# Fitting a minibinder to a Halobacillus DUF4440 protein

A surface that mixes oily and polar groups poses a chemical problem: a binder has to cover the oily parts without leaving the polar ones stripped of both water and partners. This site, on a DUF4440 domain-containing protein from Halobacillus, had phenylalanines and methionines on its strands, serines and glutamates on the helical surface alongside, and backbone groups open to hydrogen bonding.

Target sequence: MNDARKEFTVMHDQFLTEWSKALKNGDTSTIERRMHTDYYVTFFSENQHPMYFDRKEAVEGMRASVESARSFTKRLNNRITRLRNNDNVVVFYEQVLLNREREEMSRLLTIENWRKVNKQWLIIREMEEKI

Starting minibinder, 63 residues long: EEVNLIFLIWLDFGLKKELRELRESDDDGDSEEKRKLIKEVKKKMKKVAKKLSKMLGKDDDDQ

The predicted pose of the binder on its target:
């Protein structure tokens, strides 16, 4: 239990570093390699129908996002990690995107489900909510 | 209403997907309703595109 939590936390910090690099160079390939084949993401807000994107669509959306937000900074607030077991983790946080002038451009409540498959942590699904 | 760049980017992407799906639908039993839905999606797409351009500084806001 303690080892699995430490291992996951190291991986998740690396995942955040990979996002920072993707925002600088526009290359999401390292993020894509962490996405499970059954990956999907949902987006919620009070005034709109929920949006759903499968893995292929999500890759396209991620590529558009890093291109539009080139050199912006992604910050995670209030991250909470819960192990369901040694191979399954749920992460909660607020993600904040800052432009080059350090102005807040986006804030989303984020939930991630991760699974360890063949000794590699893969993200299976995400939920994003506008806040 | 706070501005949310990432949400708008994905909303724009989602509206494009919705438009594509409406155009590919073989539902002729309610084509006036389908035409109204397409018009509404296009109107939303135009509004979202304007917001994105403004947020990203592409709207020539200081030409």
């Amino acid at each position: 239990m303690n080892d699995a939590r430490k291992e996951f936390t190291v991986m998740h910090d690396q995942f955040l570093t990979e996002w920072s690099k993707a925002l600088k160079n526009g290359d999401t390939s390292t993020i894509e390699r962490r996405m499970h084949t059954d990956y999907y993401v949902t987006f919620f807000s009070e005034n709109q129908h929920p949006m759903y994107f499968d893995r292929k669509e999500a890759v396209e959306g991620m590529r558009a996002s890093v291109e539009s937000a080139r050199s912006f900074t992604k910050r995670l607030n209030n991250r909470i990690t819960r192990l369901r077991n040694n191979d399954n983790v749920v992460v909660f946080y607020e993600q904040v995107l800052l432009n080059r002038e350090r102005e807040e451009m986006s804030r989303l409540l984020t939930i991630e489900n991760w699974r360890k498959v063949n000794k590699q942590w893969l993200i299976i699904r995400e939920m994003e909510e506008k806040i | 209403e706070e501005v949310n760049l990432i949400f708008l980017i994905w909303l724009d992407f989602g509206l494009k997907k919705e438009l594509r799906e409406l155009r590919e639908s073989d539902d002729d039993g309610d084509s006036e309703e389908k035409r109204k839905l397409i018009k509404e999606v296009k109107k939303k797409m135009k509004k979202v595109a304007k917001k994105l351009s403004k947020m990203l500084g592409k709207d020539d806001d200081d030409q």

The binder met the site through its opening loop, its first helix and part of its second. A script chose the replacements, and each trial was built on and compared with the best design so far, called the reference. Every structure and binding outcome here came from computational prediction, not measurement.

## Trial 1

The first helix received Leu11 to Gln and Lys17 to Leu. Leu11 had rested on target Gln48 and Met51, while Lys17 had formed a salt bridge with target Glu57 and a hydrogen bond to the backbone of Tyr52.

Computed binding was about the same, and the reference stayed. Gln11 hydrogen-bonded to target Gln48, Leu17 lay on target Phe53 and Glu57, and binder Arg20 paired with target Glu60. These gains may have offset the loss of Lys17's bonds and of one between binder Trp10 and target Ser65.

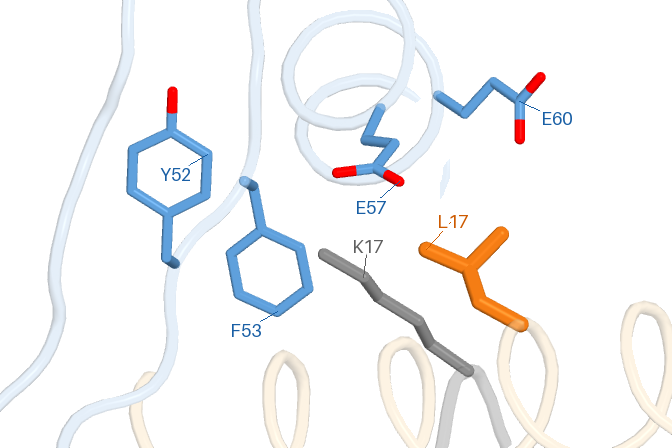
Lys17 to Leu near target Tyr52, Phe53, Glu57 and Glu60, with the old side chain gray, the new one orange and target residues blue. Only one of the repeated predictions is pictured each time, with dashes for its possible hydrogen bonds; the text follows the consensus of the predictions, so the two can differ.

## Trial 2

Asn4 to Ile, in the opening loop, came with Gly14 to Leu, in the first helix. Asn4 had hydrogen-bonded to target Ser106 and the Arg107 backbone, whereas Gly14 had only grazed target Phe53.

Computed binding fell sharply, and the binder could not be placed reliably. Isoleucine's side chain cannot form hydrogen bonds, which may have loosened the loop, though the two replacements were not separated.

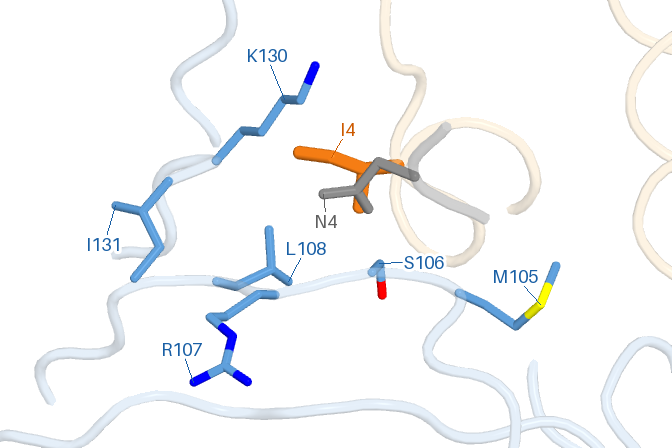
Asn4 to Ile beside target Ser106, Arg107 and Lys130.

## Trial 3

This trial combined Phe7 to Lys with Lys17 to Glu. Phe7, on the first helix, had nestled among target Phe43, Phe44, Met51 and Lys130, and Lys17 had paired with target Glu57.

The variant was predicted to bind far more weakly, with no dependable binding geometry. Besides removing an aromatic ring, the replacements may have brought like charges up against target Lys130 and Glu57.

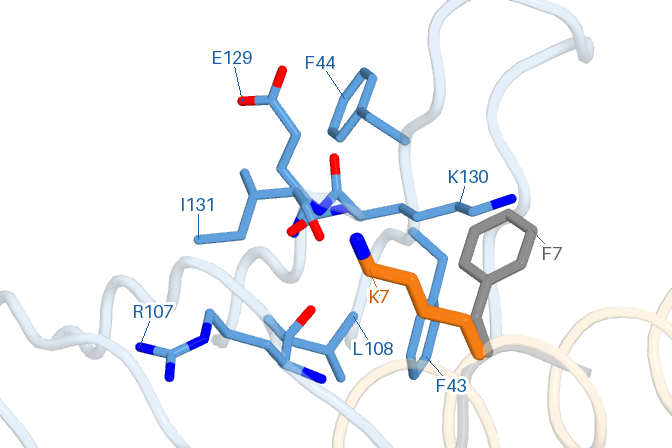
Phe7 to Lys, overlaid on the earlier design's pose, near target Phe43, Phe44 and Lys130.

## Trial 4

Ile9 to Asp changed a first-helix residue that leaned on target Ser65. Leu56 to Phe changed a second-helix residue that touched target Ser68.

In silico, the pair underperformed badly. Asp9 hydrogen-bonded to target Ser68, Phe56 merely brushed the surface, and binder Trp10 lost its bond to target Ser65. Partly burying a charge may have cost more than the new bond returned.

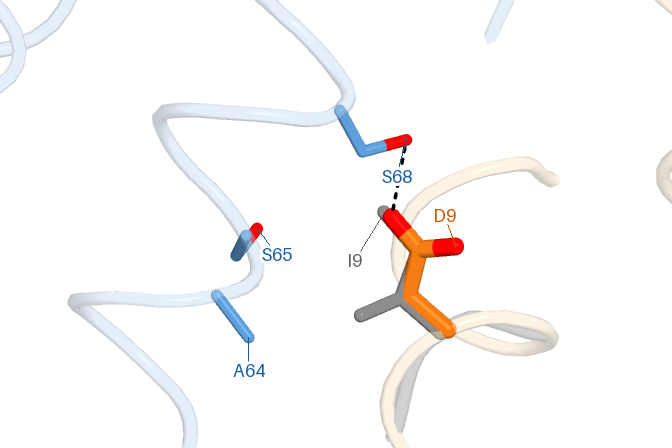
Ile9 to Asp facing target Ala64, Ser65 and Ser68.

## Trial 5

The replacements were Asn4 to Arg, Leu5 to Phe and Leu56 to Val. Asn4 had bonded to target Ser106 and Arg107, Leu5 had opened the first helix against target Phe72 and Met105, and Leu56 had met target Ser68.

Computed binding dropped steeply, leaving the binder's position uncertain. Larger side chains at positions 4 and 5 may have crowded the target strand.

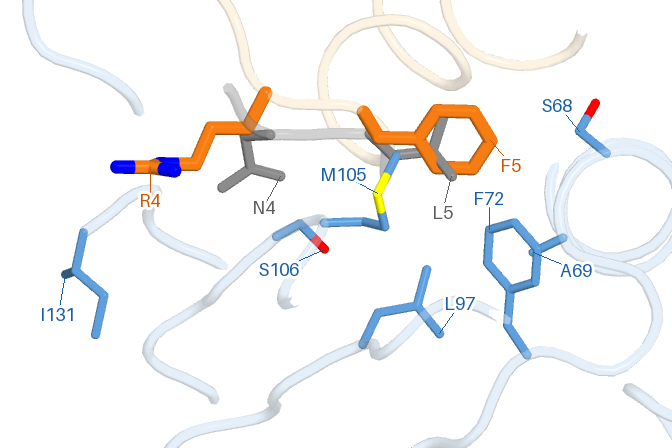
Leu5 to Phe and Asn4 to Arg near target Phe72, Met105 and Ser106.

## Trial 6

Leu5 to Phe returned, with Trp10 to Tyr and Leu56 to Asp. Trp10, on the first helix, had covered target Phe43, Phe53, Ala58, Gly61 and Met62 while bonding to Ser65. The leucines had touched target Phe72, Met105 and Ser68.

Much weaker binding was predicted. Phe5 added contacts with target Ser68 and Ala69, but Asp56 made no lasting contact, and Tyr10 covered less of the site, bonding to the target's Met62 backbone instead. Lost packing at positions 10 and 56 plausibly contributed.

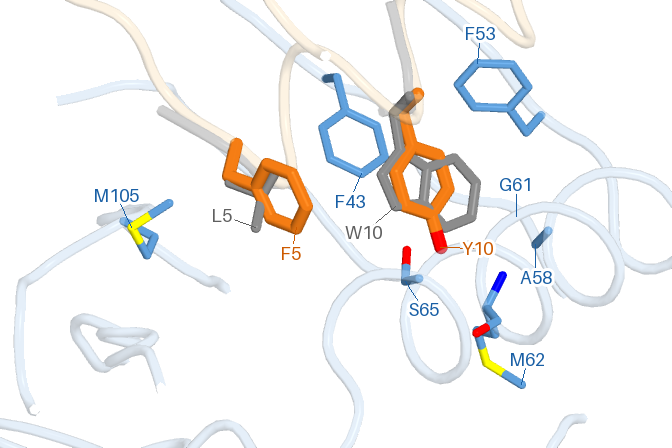
Trp10 to Tyr and Leu5 to Phe among target Phe43, Phe53, Met62, Ser65 and Met105.

## Trial 7

Asn4 to Arg was paired with Ile9 to Val, altering the loop's link to target Ser106 and Arg107 and the helix's contact with target Ser65.

This design also underperformed by a wide margin in silico, and no trustworthy arrangement emerged. Valine is just one carbon smaller than isoleucine, so the long, charged arginine seemed the likelier cause.

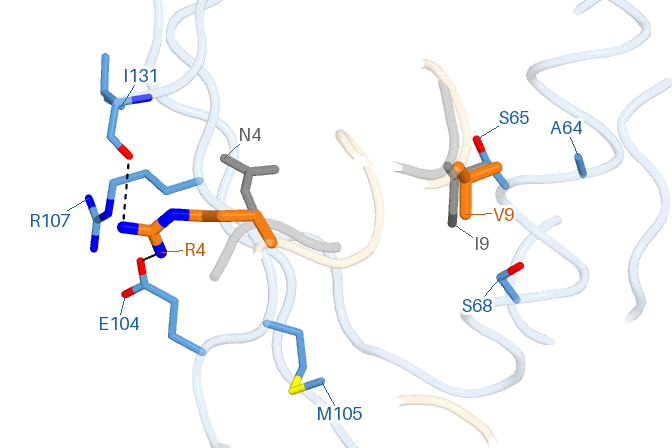
Asn4 to Arg and Ile9 to Val with target Ser65, Ser68, Met105 and Arg107.

## Trial 8

Next came Asn4 to Leu, at the hydrogen bonds to target Ser106 and Arg107, and Leu56 to His, at the contact with target Ser68.

Computed binding went far down, and the interface could not be modelled with confidence. Leucine resembles asparagine in shape but lacks its polar tip, suggesting that shape alone was insufficient, although His56 may also have mattered.

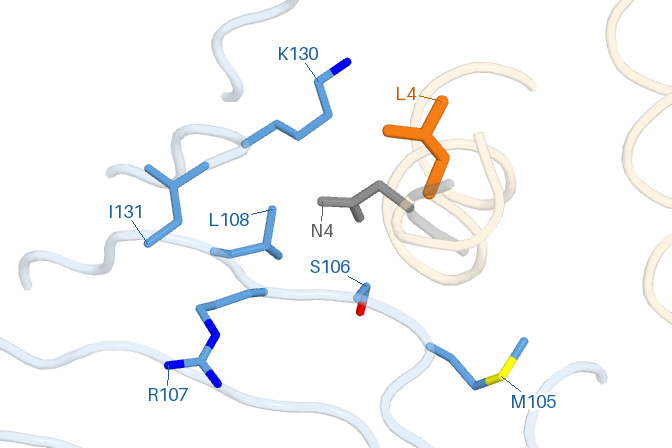
Asn4 to Leu next to target Ser106, Arg107 and Lys130.

## Trial 9

Asn4 to Gln and Lys17 to Arg lengthened two polar side chains. The first had bonded to target Ser106 and Arg107, the second to target Tyr52 and Glu57.

The design was predicted to bind much more weakly. Yet both new residues kept those bonds, and Arg17 also reached target Phe53. The contacts did not explain the result.

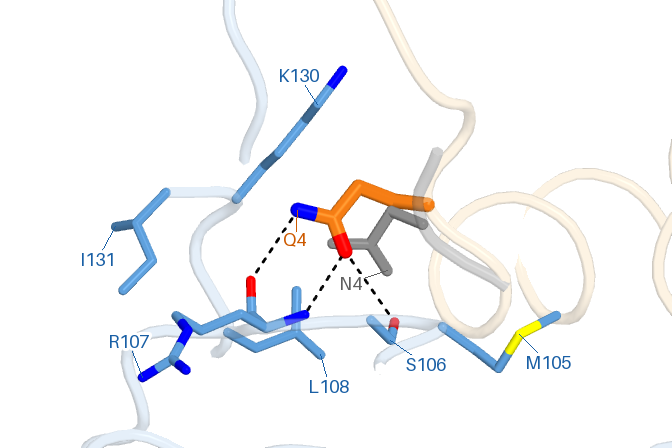
Asn4 to Gln alongside target Ser106, Arg107 and Lys130.

## Trial 10

Leu5 to Val accompanied Phe13 to Tyr in the first helix. Leu5 had touched target Phe72 and Met105, and Phe13 had lain across target Phe53, Glu57, Glu60 and Gly61.

Computed binding went down. Val5 kept its backbone bond to target Met105 but no longer reached Phe72. Tyr13 hydrogen-bonded to target Glu60, while binder Lys17 lost its bond to target Tyr52. The losses apparently outweighed the gains, which included some packing elsewhere.

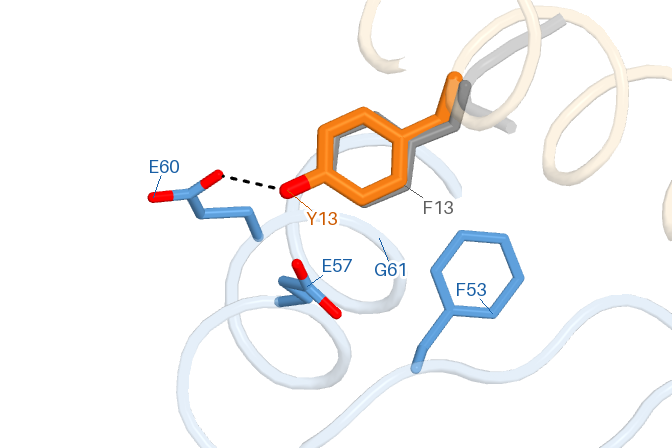
Phe13 to Tyr against target Phe53, Glu57, Glu60 and Gly61.

## Trial 11

The opening loop took Glu1 to Tyr and Asn4 to Tyr. Glu1 had formed a salt bridge with target Lys130, which Asn4 had also touched while bonding to target Ser106 and Arg107.

In silico, the variant fell far short of the reference, without a well-defined placement. Two bulky rings may have disrupted the loop's polar attachments.

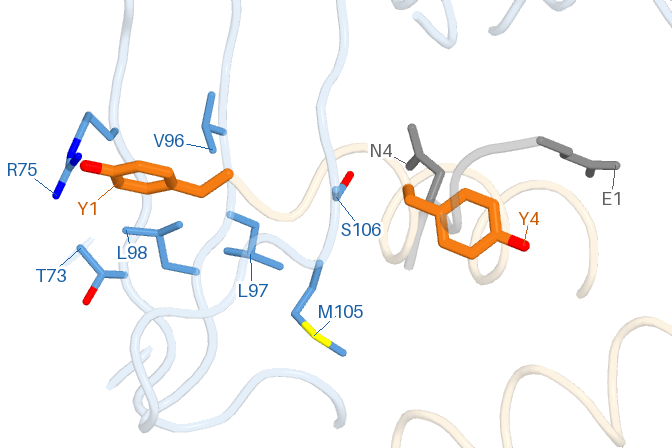
Asn4 to Tyr and Glu1 to Tyr, overlaid on the earlier design's pose, near target Leu97, Met105 and Ser106.

## Trial 12

Glu2 to Ile altered a loop residue that skimmed target Lys130, and Leu11 to Ala shortened the side chain on target Gln48 and Met51.

Predicted binding was far weaker, and the model gave no reliable interface. Alanine may have left target Met51 uncovered, or the loop may have missed its negative charge near target Lys130.

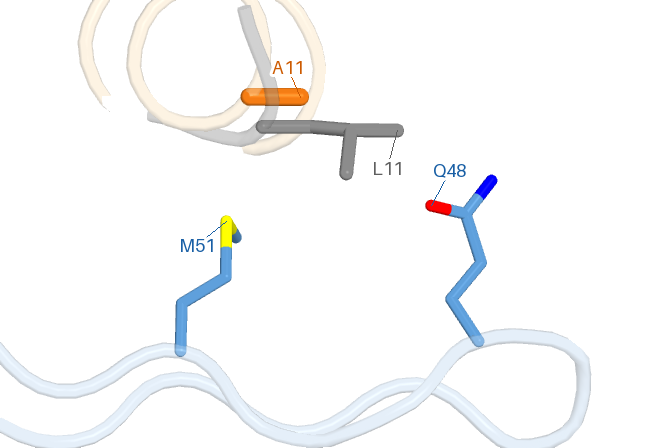
Leu11 to Ala opposite target Gln48 and Met51.

## Trial 13

Leu11 to Arg was combined with Phe13 to Leu. Leu11 had contacted target Gln48 and Met51, and Phe13 had spanned target Phe53, Glu57, Glu60 and Gly61.

This design was predicted to bind more tightly and became the reference, carrying both replacements forward. Arg11 hydrogen-bonded to target Gln48 while still lying on Met51, Leu13 touched target Phe53 and Glu60, and binder Trp10 now reached target Val41. Arginine's hydrocarbon stem and polar tip probably suited its mixed surroundings, but neither replacement was tested alone.

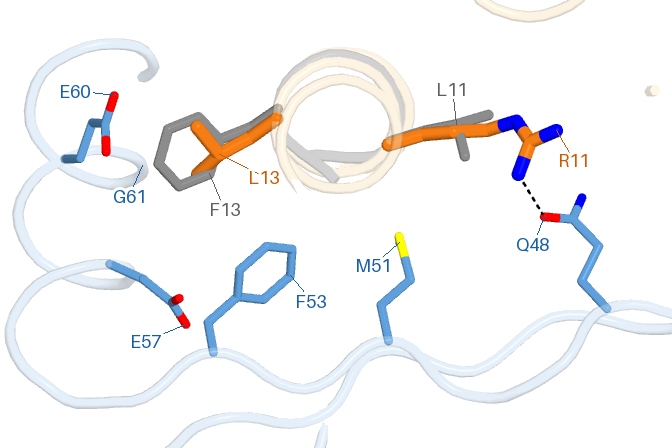
Phe13 to Leu and Leu11 to Arg with target Gln48, Met51, Phe53 and Glu60.

## Trial 14

The new reference received Glu2 to Asp, Asn4 to Leu and Phe7 to Met. Glu2 had grazed target Lys130 and Ile131, Asn4 had bonded to target Ser106 and Arg107, and Phe7 had sat against target Phe43, Phe44 and Met51.

A large fall in computed binding followed, with the binder's location unresolved. Losing both the loop's polar side chain and the aromatic ring offered a plausible explanation.

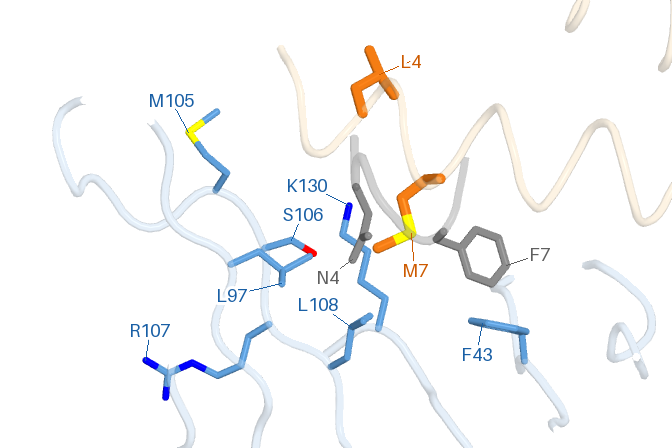
Phe7 to Met and Asn4 to Leu near target Phe43, Ser106, Arg107 and Lys130.

## Trial 15

Lys17 to Tyr and Leu56 to Tyr put a ring on each of the two helices. Lys17 had bonded to target Tyr52 and Glu57, and Leu56 had rested on target Ser68.

The variant strongly underperformed in silico and had no convincing docked position. Because trial 1 had tolerated losing the Lys17 salt bridge, ring bulk at either position seemed a likelier cause than lost charge alone.

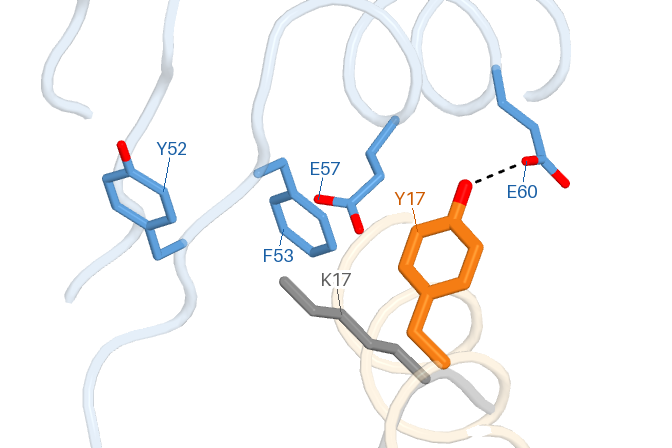
Lys17 to Tyr beside target Tyr52, Phe53 and Glu57.

## Trial 16

Asn4 to Asp, Gly14 to Phe and Lys17 to Arg came together. Asn4 had bonded to target Ser106 and Arg107, Gly14 had scarcely met target Phe53, and Lys17 had engaged target Tyr52 and Glu57.

Computed binding went up, and all three passed into the new reference. Asp4 and Arg17 preserved their predecessors' bonds, while Phe14 settled onto target Met51 and Phe53. The ring may have filled an oily gap, and aspartate's charge may have suited nearby target Lys130, but their contributions could not be separated.

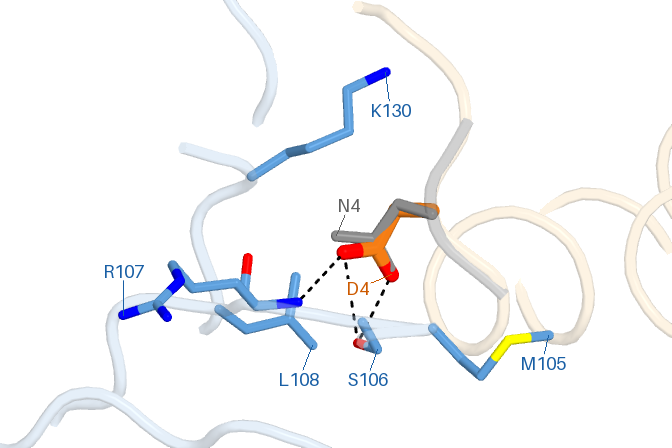
Asn4 to Asp facing target Ser106, Arg107 and Lys130.

## Trial 17

The replacements were Val3 to His, Phe7 to Trp and Ser53 to Arg. Val3, in the loop, had brushed target Lys130, and Phe7 had touched target Phe43, Phe44, Ser45, Met51 and Lys130. Binder Ser53, on the second helix, had no regular target partner.

Predicted binding hardly moved, so none was kept. Trp7 traded target Phe44 for Gln48, His3 skimmed target Met105, and Arg53 stayed unengaged. The larger ring appeared to be an even exchange.

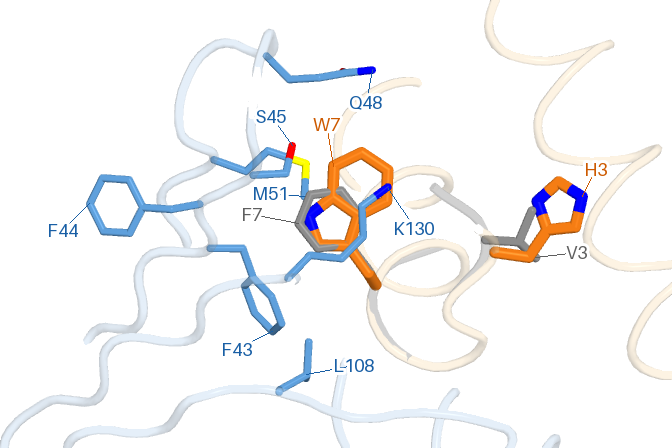
Phe7 to Trp and Val3 to His near target Phe43, Phe44, Gln48 and Lys130.

## Trial 18

Phe7 to Trp, at the patch around target Phe43 and Phe44, was now joined by Lys58 to Leu, at a binder loop position without persistent target contact.

The design roughly matched the reference in silico and was set aside. Trp7 made the same trade as before, and Leu58 found no stable partner, strengthening the inference that either ring suited position 7.

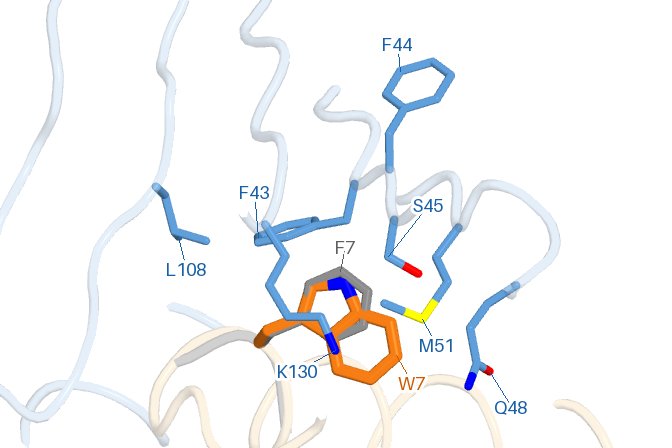
Phe7 to Trp among target Phe43, Phe44, Gln48 and Met51.

## Trial 19

Asp4 to Asn was tried with Trp10 to Phe and Met55 to Leu. Asp4 had bonded to target Ser106 and Arg107, Trp10 had stretched from target Val41 to Ser65, and Met55, on the second helix, had touched target Met105.

Computed binding stayed about level, leaving the reference in place. Asn4 and Leu55 kept the same partners, while Phe10 retained only target Phe43, Phe53 and Gly61, and binder Phe7 lost target Phe44. The retained aromatic packing may have mattered more than tryptophan's hydrogen bond.

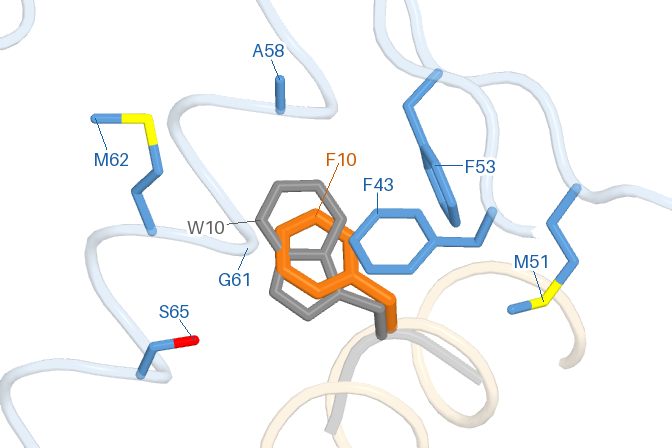
Trp10 to Phe against target Phe43, Phe53, Gly61 and Ser65.

## The final design

The best design came from trial 16 and was predicted to bind more tightly than the start, with a confidently modelled interface. It carried Asn4 to Asp, Leu11 to Arg, Phe13 to Leu, Gly14 to Phe and Lys17 to Arg.

Final sequence: EEVDLIFLIWRDLFLKRELRELRESDDDGDSEEKRKLIKEVKKKMKKVAKKLSKMLGKDDDDQ

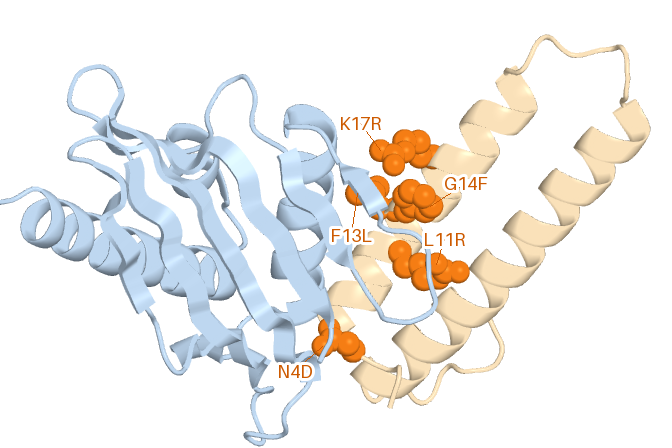
The final complex, with the target pale blue, the binder pale orange and side chains that differ from the start as orange spheres.

## What this target wanted from a binder

The predictions favored a hydrophobic face on the binder's first helix. Leu5 covered target Phe72 and Met105, Ile6 met target Leu97 and Leu108, and Ile9 lay along target Ser65. Aromatic rings carried the center, around target Phe43, Met51 and Phe53: phenylalanine or tryptophan at positions 7 and 10 and, in the best design, phenylalanine at 14 beside leucine at 13.

Around that face, the predictions favored polar groups of suitable reach. Position 4 called for short asparagine or aspartate, bonded to target Ser106 and the Arg107 backbone. Every design with anything else there was predicted to bind far more weakly, though each carried other replacements too. Long side chains suited positions 11 and 17, where arginines reached target Gln48 and Glu57, although the salt bridge appeared dispensable.

The combined trials argued against nonpolar or longer residues at position 4, charges at 7 and 9, an acid at 17, and shorter side chains at 5 and 11. Replacing binder Leu56 also always coincided with much weaker computed binding, so leucine remained the cautious choice there.